# Designing a minibinder against a bacterial response regulator

A phenylalanine sits just after a glycine in a short loop of our target, the only aromatic residue in a site otherwise made largely of aliphatic and charged side chains. The target is a bacterial DNA-binding response regulator, or possibly one domain of it, and the binder is a helical protein of 88 residues.

The target sequence: MEKQEESRLLTVLSDRELEVLRQVALGFTSREISEKLALSPKTVDTYRQRAMEKLGLSHRSDLIRFALRAGLLENDA

The starting binder: MSNEELEALREFIEEVMASHEVYLEQLAEQGLEELAEIFRRMFRKLKRIVERLKRNPDPAYKRREYRKLREAAAGKARRIRAVVRAVQ

In silico complex, binder last:
């Protein structure tokens, strides 16, 4: 139930928001994400804020727990 | 680059893993065992890459990969600490 509901919520995120969220959950900084995705750090921060707002999350710990429950991190190396 | 230097890299990765196990245990206590296992798997993959690199005959390739692997191990350690701090 929780996993299915959280997976459904991922559909409200754009592809860019989803990728930024994945990297944030793995502990990357905005600088590191900007280098990996060839985006400015300001753009990365914008995607992070949008993702948090769309999910109704206010704290980074909630974001990390959500990403795990939604299965977002399963294929990371 | 010599295989002795690559063995030193493998040992460095092992030391980084060992010194950060306490943080991975903290994640498990916070209900995040799956995340802790993801990080453990990342370190094990690095060690496997080092072992495969020892069999490569090209010293220049070994040197380039050595630097990448050392940086990757240090980076993973920093991210583990950042994640633990975030979930406390």
């Amino acid at each position: 139930m929780e996993k299915q509901e959280e997976s459904r919520l991922l559909t409200v995120l754009s592809d860019r928001e989803l990728e930024v969220l994945r990297q944030v959950a793995l502990g990357f900084t905005s600088r590191e994400i900007s280098e990996k995705l060839a985006l400015s750090p300001k753009t990365v921060d914008t995607y992070r804020q949008r993702a948090m707002e769309k999910l109704g999350l206010s704290h980074r710990s909630d974001l990390i727990r959500f990403a795990l429950r939604a299965g977002l991190l399963e294929n990371d190396a | 680059m010599s295989n002795e230097e690559l063995e030193a890299l493998r040992e460095f990765i092992e030391e980084v893993m060992a010194s950060h196990e306490v943080y991975l245990e903290q994640l498990a206590e916070q209900g995040l065992e799956e995340l802790a296992e993801i990080f453990r798997r990342m370190f094990r993959k690095l060690k496997r890459i080092v072992e495969r690199l020892k069999r490569n005959p090209d010293p220049a390739y070994k040197r380039r990969e050595y630097r990448k692997l050392r940086e990757a191990a240090a980076g993973k350690a920093r991210r583990i600490r950042a994640v633990v701090r975030a979930v406390q």

All structures and outcomes here are computed predictions of the interface, and none is measured.

At the start, the binder's Q30, at the end of helix 1, and L32, in the following loop, meet target R65. Binder helix 2 runs past target L68, L73, D76 and A77. Helix 3 reaches from target L26, G27 and F28 across to R60, S61 and I64. Each variant is compared with the parent sequence, meaning the best design so far.

## Q30W

Binder Q30 takes part in a backbone hydrogen bond with target R65. For Q30W, the predicted effect on binding is unfavorable.

The hydrogen bond survives, but tryptophan adds no contact, and binder V87 loses its packing against target I64. The bulky ring may shift the binder for nothing in return.

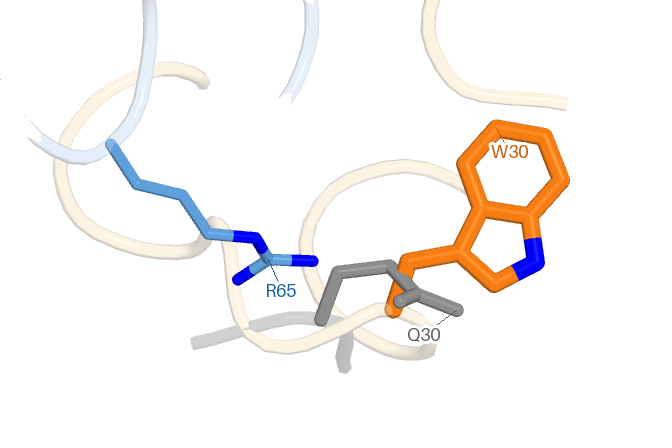
Q30W beside target R65, with the old side chain in gray, the new one in orange and target residues in blue. These views use one predicted model apiece and draw its polar contacts as dashes; the text goes by what most predictions agree on, which may be fewer bonds.

## L6F+A82S

Binder L6, in helix 1, has no lasting contact with the target, while A82, in helix 3, grazes target G27. If the binder takes on L6F+A82S, its predicted engagement with the target is enhanced.

F6 also stays off the interface, but S82 hydrogen-bonds to target R60. Elsewhere, binder M42 and K45 let go of target D76 and A77 respectively, and binder E34 comes near the like-charged target E74. The new hydrogen bond is the likeliest source of the gain, though neither swap is tested alone. Both join the parent sequence.

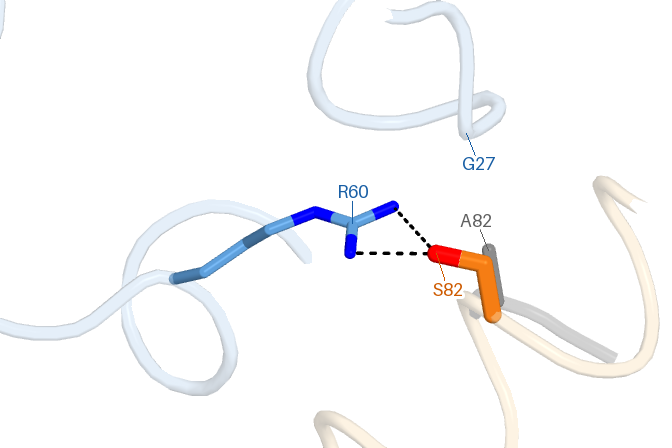
A82S with target G27 and R60.

## F39V+V83I

Binder F39, in helix 2, brushes target L26. V83, in helix 3, lightly touches target A25, L26, G27, R60 and I64. Versus the parent sequence, F39V+V83I is predicted to bind far worse.

The model cannot place this binder with confidence. Losing the ring could leave a gap, or isoleucine could crowd an enclosed spot, and this pair cannot separate the two.

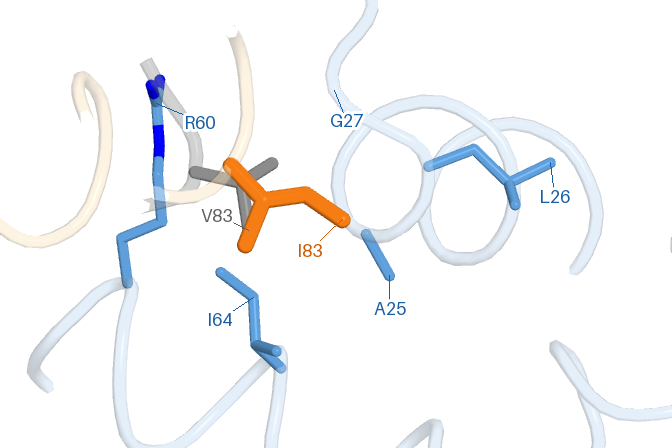
Position 83, the site of V83I, among target A25, L26, G27, R60 and I64.

## A74K

Let's talk about A74K, at a helix 3 position that makes no steady contact with the target. It leaves predicted binding about the same.

The lysine finds no partner either, which probably explains the indifference. The parent sequence keeps alanine.

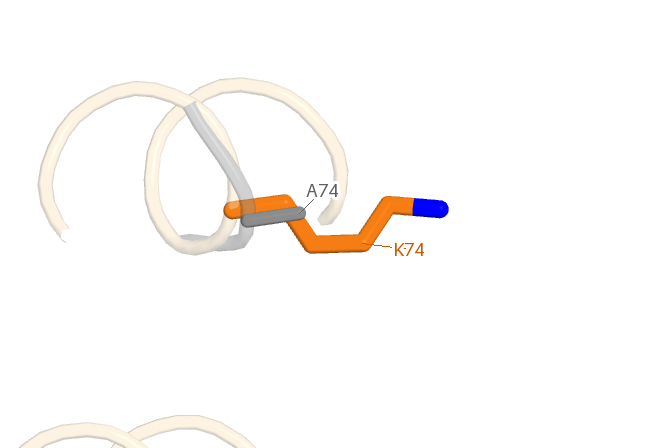
A74K, with no target residue near enough to draw.

## S82M

Binder S82 hydrogen-bonds to target R60. Relative to the parent sequence, S82M makes the modelled interaction weaker.

Methionine only skims target G27 and T29, and new packing between binder L32 and target I64 does not compensate. The lost hydrogen bond suggests that a small hydroxyl suits R60 better than a long, greasy chain does.

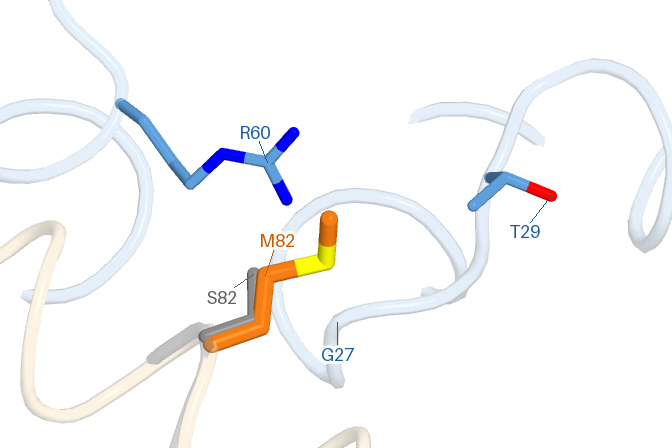
S82M with target G27, T29 and R60.

## F39Q

Binder F39 lies at the edge of target L26. The computed verdict on F39Q is unfavorable.

Glutamine touches L26 just as lightly, so the contacts do not explain the drop. A flexible, polar chain may fill the space beside a leucine less well than a ring, or support the binder's own helices less well.

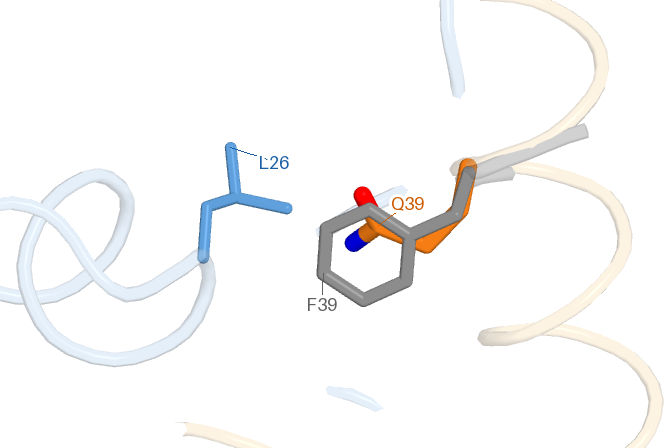
F39Q beside target L26.

## I38T

Binder I38, in helix 2, rests against target L73. With I38T, the binder's engagement with the target is expected to be severely impaired.

Threonine loses L73 and merely grazes target L26, while binder L35 comes away from target L68. Threonine is branched like isoleucine but shorter and polar, and this leucine-rich patch seems to need the full hydrocarbon side chain.

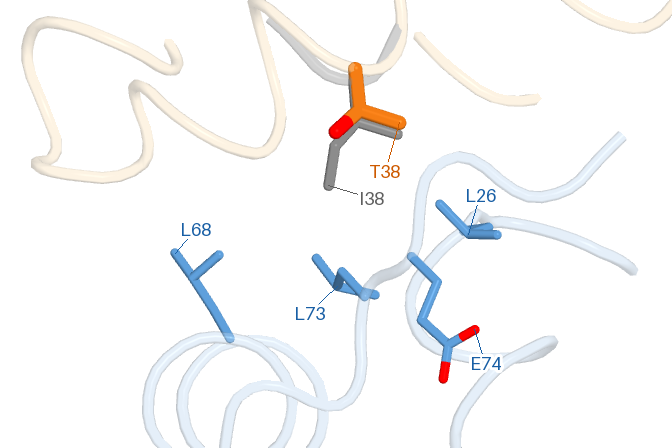
I38T with target L26, L68, L73 and E74.

## F39D

This swap puts aspartate in place of the binder's F39, which brushes target L26. Versus the parent sequence, F39D binds far worse in the prediction.

No reliable docked structure emerges. Aspartate probably pays twice, giving up the ring's bulk and bringing a charge next to a nonpolar surface.

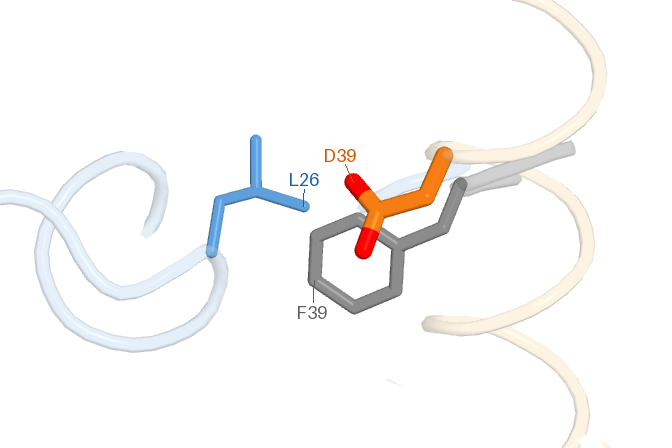
F39D beside target L26, with the variant overlaid on the earlier design's pose.

## R79A

Consider R79A in helix 3, where the binder's arginine lies against target G27 and F28 and forms a salt bridge with target E32. The swap helps predicted binding.

Alanine gives up the salt bridge but keeps G27 and F28. Binder F39 and V83 now both settle against target L26, and S82 adds a backbone hydrogen bond with target R60. Binder Q30 loses its bond to target R65, and A86 its packing on R60. A small residue plausibly lets helix 3 sit more snugly against the loop, which appears to be worth more than the charge pair. R79A is carried forward.

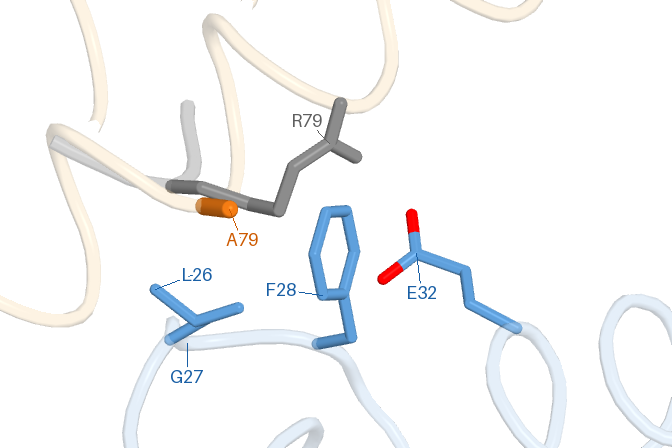
R79A with target L26, G27, F28 and E32.

## L35I

Binder L35, in helix 2, leans on target L68. Relative to the parent sequence, L35I makes the predicted interaction much weaker.

The binder's placement becomes uncertain. The two side chains are isomers, but isoleucine branches closer to the backbone, so the position may be sensitive to shape as well as greasiness.

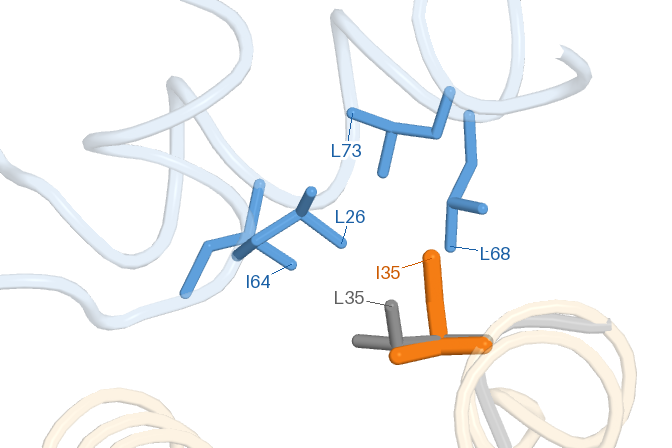
L35I with target L26, I64, L68 and L73, the variant overlaid on the earlier design's pose.

## A86L

Binder A86, near the end of helix 3, is in light contact with target R60, S61 and I64. The computed call on A86L is strongly unfavorable.

Leucine does pack against R60. However, binder S82 loses its backbone hydrogen bond with that arginine, V83 leaves target L26, and V87 leaves target I64. The larger side chain seems to prop the helix away from the surface.

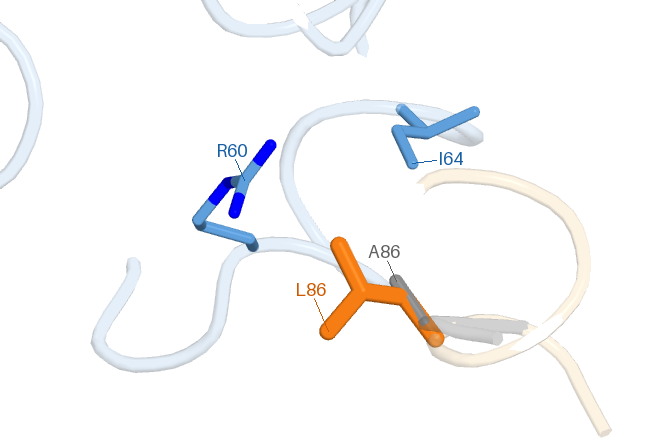
A86L with target R60 and I64.

## L35F

Here phenylalanine replaces the binder's L35, which contacts target L68. If the binder takes on L35F, its engagement will likely be badly impaired.

The ring reaches target A25, L26, I64, L68 and L73, so the contacts alone do not account for the result. It may be too large to fit without strain. Together with L35I, this suggests a space that matches leucine closely.

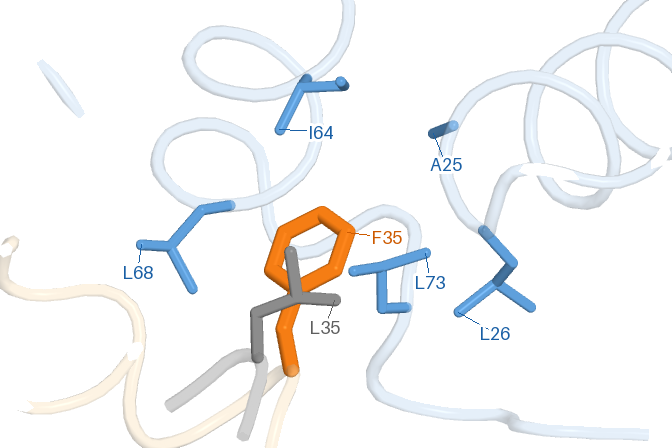
L35F among target A25, L26, I64, L68 and L73.

## F39Y

In the current parent sequence, binder F39 sits against target L26. Versus that parent, F39Y is predicted to bind better.

Tyrosine keeps the packing and adds a hydrogen bond to the backbone of L26. The rigid ring likely fills the same space while holding its hydroxyl in position, a combination that valine, glutamine and aspartate cannot offer. Y39 enters the parent sequence.

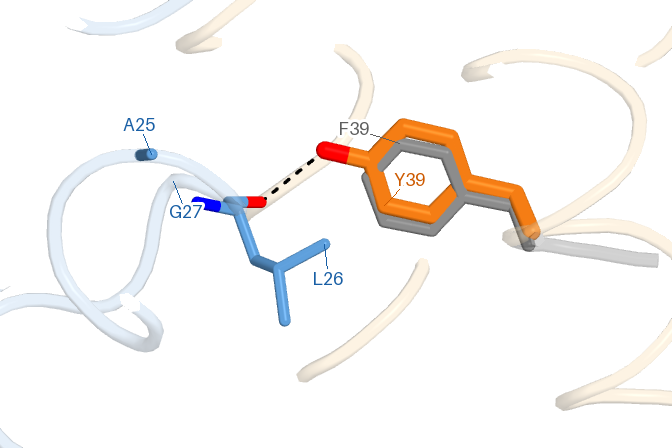
F39Y with target A25, L26 and G27.

## A79R

Take A79R, which returns arginine to the spot where binder A79 meets target G27 and F28. It hurts predicted binding badly.

The salt bridge with target E32 returns, binder M42 touches target A77, and binder E34 moves away from target E74. Yet Y39 loses its packing against target L26, and S82 its backbone hydrogen bond with target R60. The charges look better arranged, so the loss probably comes from arginine's bulk spoiling the close fit.

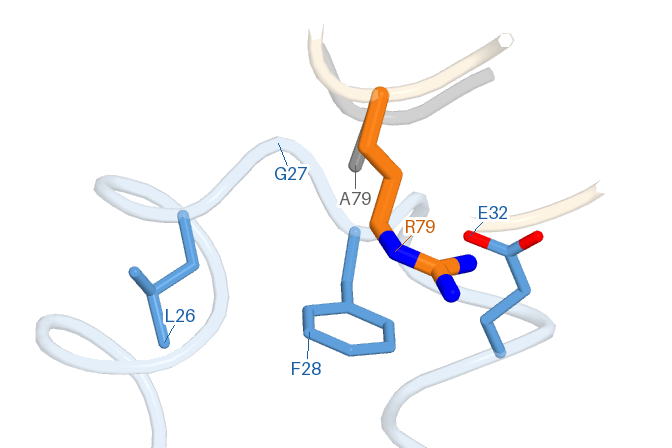
A79R with target L26, G27, F28 and E32.

## Y39V

Binder Y39 both packs against target L26 and hydrogen-bonds to its backbone. Relative to the parent sequence, Y39V makes the computed interaction far weaker.

The prediction yields no trustworthy arrangement of the complex. Valine has neither the reach nor the hydroxyl. Its effect here suggests that it could have been enough to sink F39V+V83I, leaving V83I itself unresolved.

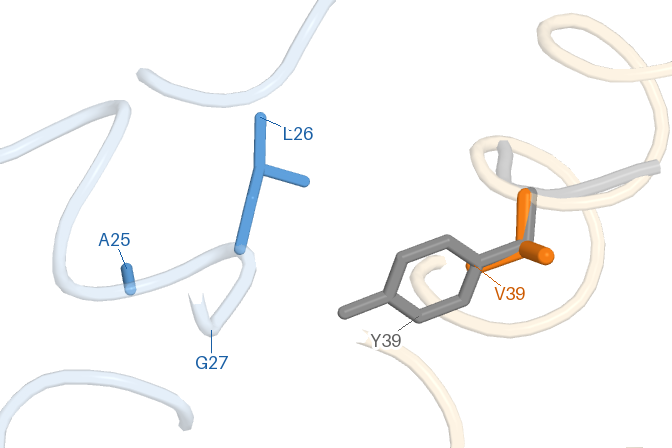
Y39V with target A25, L26 and G27, the variant overlaid on the earlier design's pose.

## I38V+A79M

Binder I38 contacts target L73, and A79 contacts target G27 and F28. For I38V+A79M, the predicted effect on binding is strongly unfavorable.

Valine only grazes target L26 and L73. Methionine covers target L26, G27 and F28, and binder A86 regains target R60. Meanwhile, binder V83 loses L26, S82 loses its backbone bond with R60, and E34 moves away from target E74. Shortening position 38 echoes I38T and enlarging position 79 echoes A79R, so either or both could be responsible.

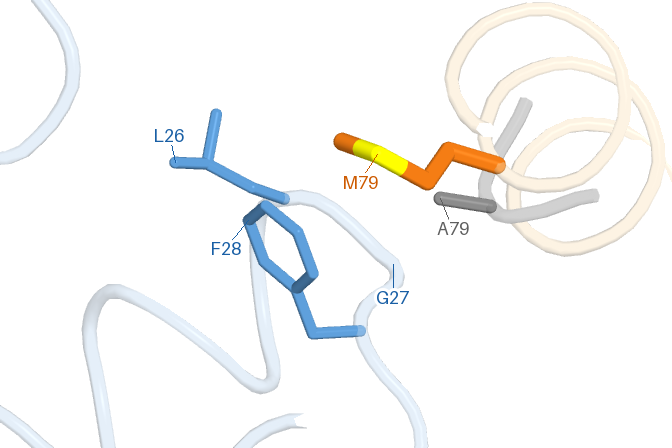
A79M with target L26, G27 and F28.

## The resulting design

The best design carries L6F+F39Y+R79A+A82S. It is predicted to bind far better than the start, and its modelled interface is confident.

Its sequence: MSNEEFEALREFIEEVMASHEVYLEQLAEQGLEELAEIYRRMFRKLKRIVERLKRNPDPAYKRREYRKLREAAAGKARAIRSVVRAVQ

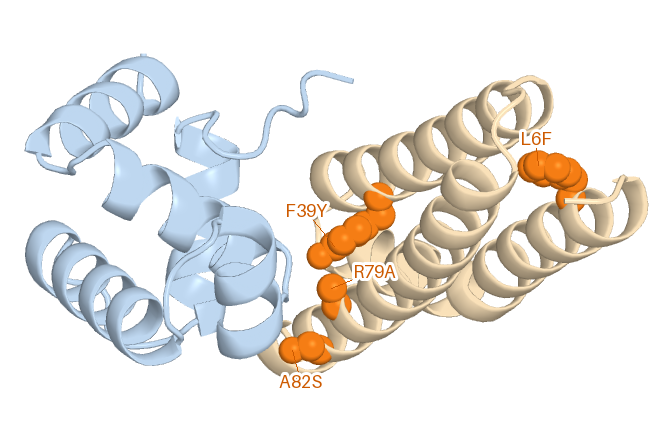
The whole final complex, with the target in pale blue, the binder in pale orange and the side chains that differ from the start as orange spheres.

## What this target wants

The predictions favor well-fitted nonpolar side chains against the target's leucines. On the binder, that means leucine at 35 for target L68, isoleucine at 38 for target L73, and an aromatic ring at 39 for target L26, preferably tyrosine with its hydrogen bond to the target's backbone. Binder L32, M42, V83 and V87 complete the nonpolar face.

Along helix 3, the predictions favor small residues: alanine at 79 against target G27 and F28, serine at 82 to hydrogen-bond with target R60, and alanine at 86. In the final model, binder K76 also lies against F28 and R78 pairs with target E32, though neither is varied here. Binder E34 touches target L68 but remains near the like-charged E74, also untested.

The swaps to avoid, by these predictions, are bulk at binder positions 79, 82 and 86, tryptophan at 30, isoleucine or phenylalanine at 35, a shorter, polar residue at 38, and loss of the ring at 39. An added contact or salt bridge appears to be a poor trade when it disturbs the fit around target L26 and R60.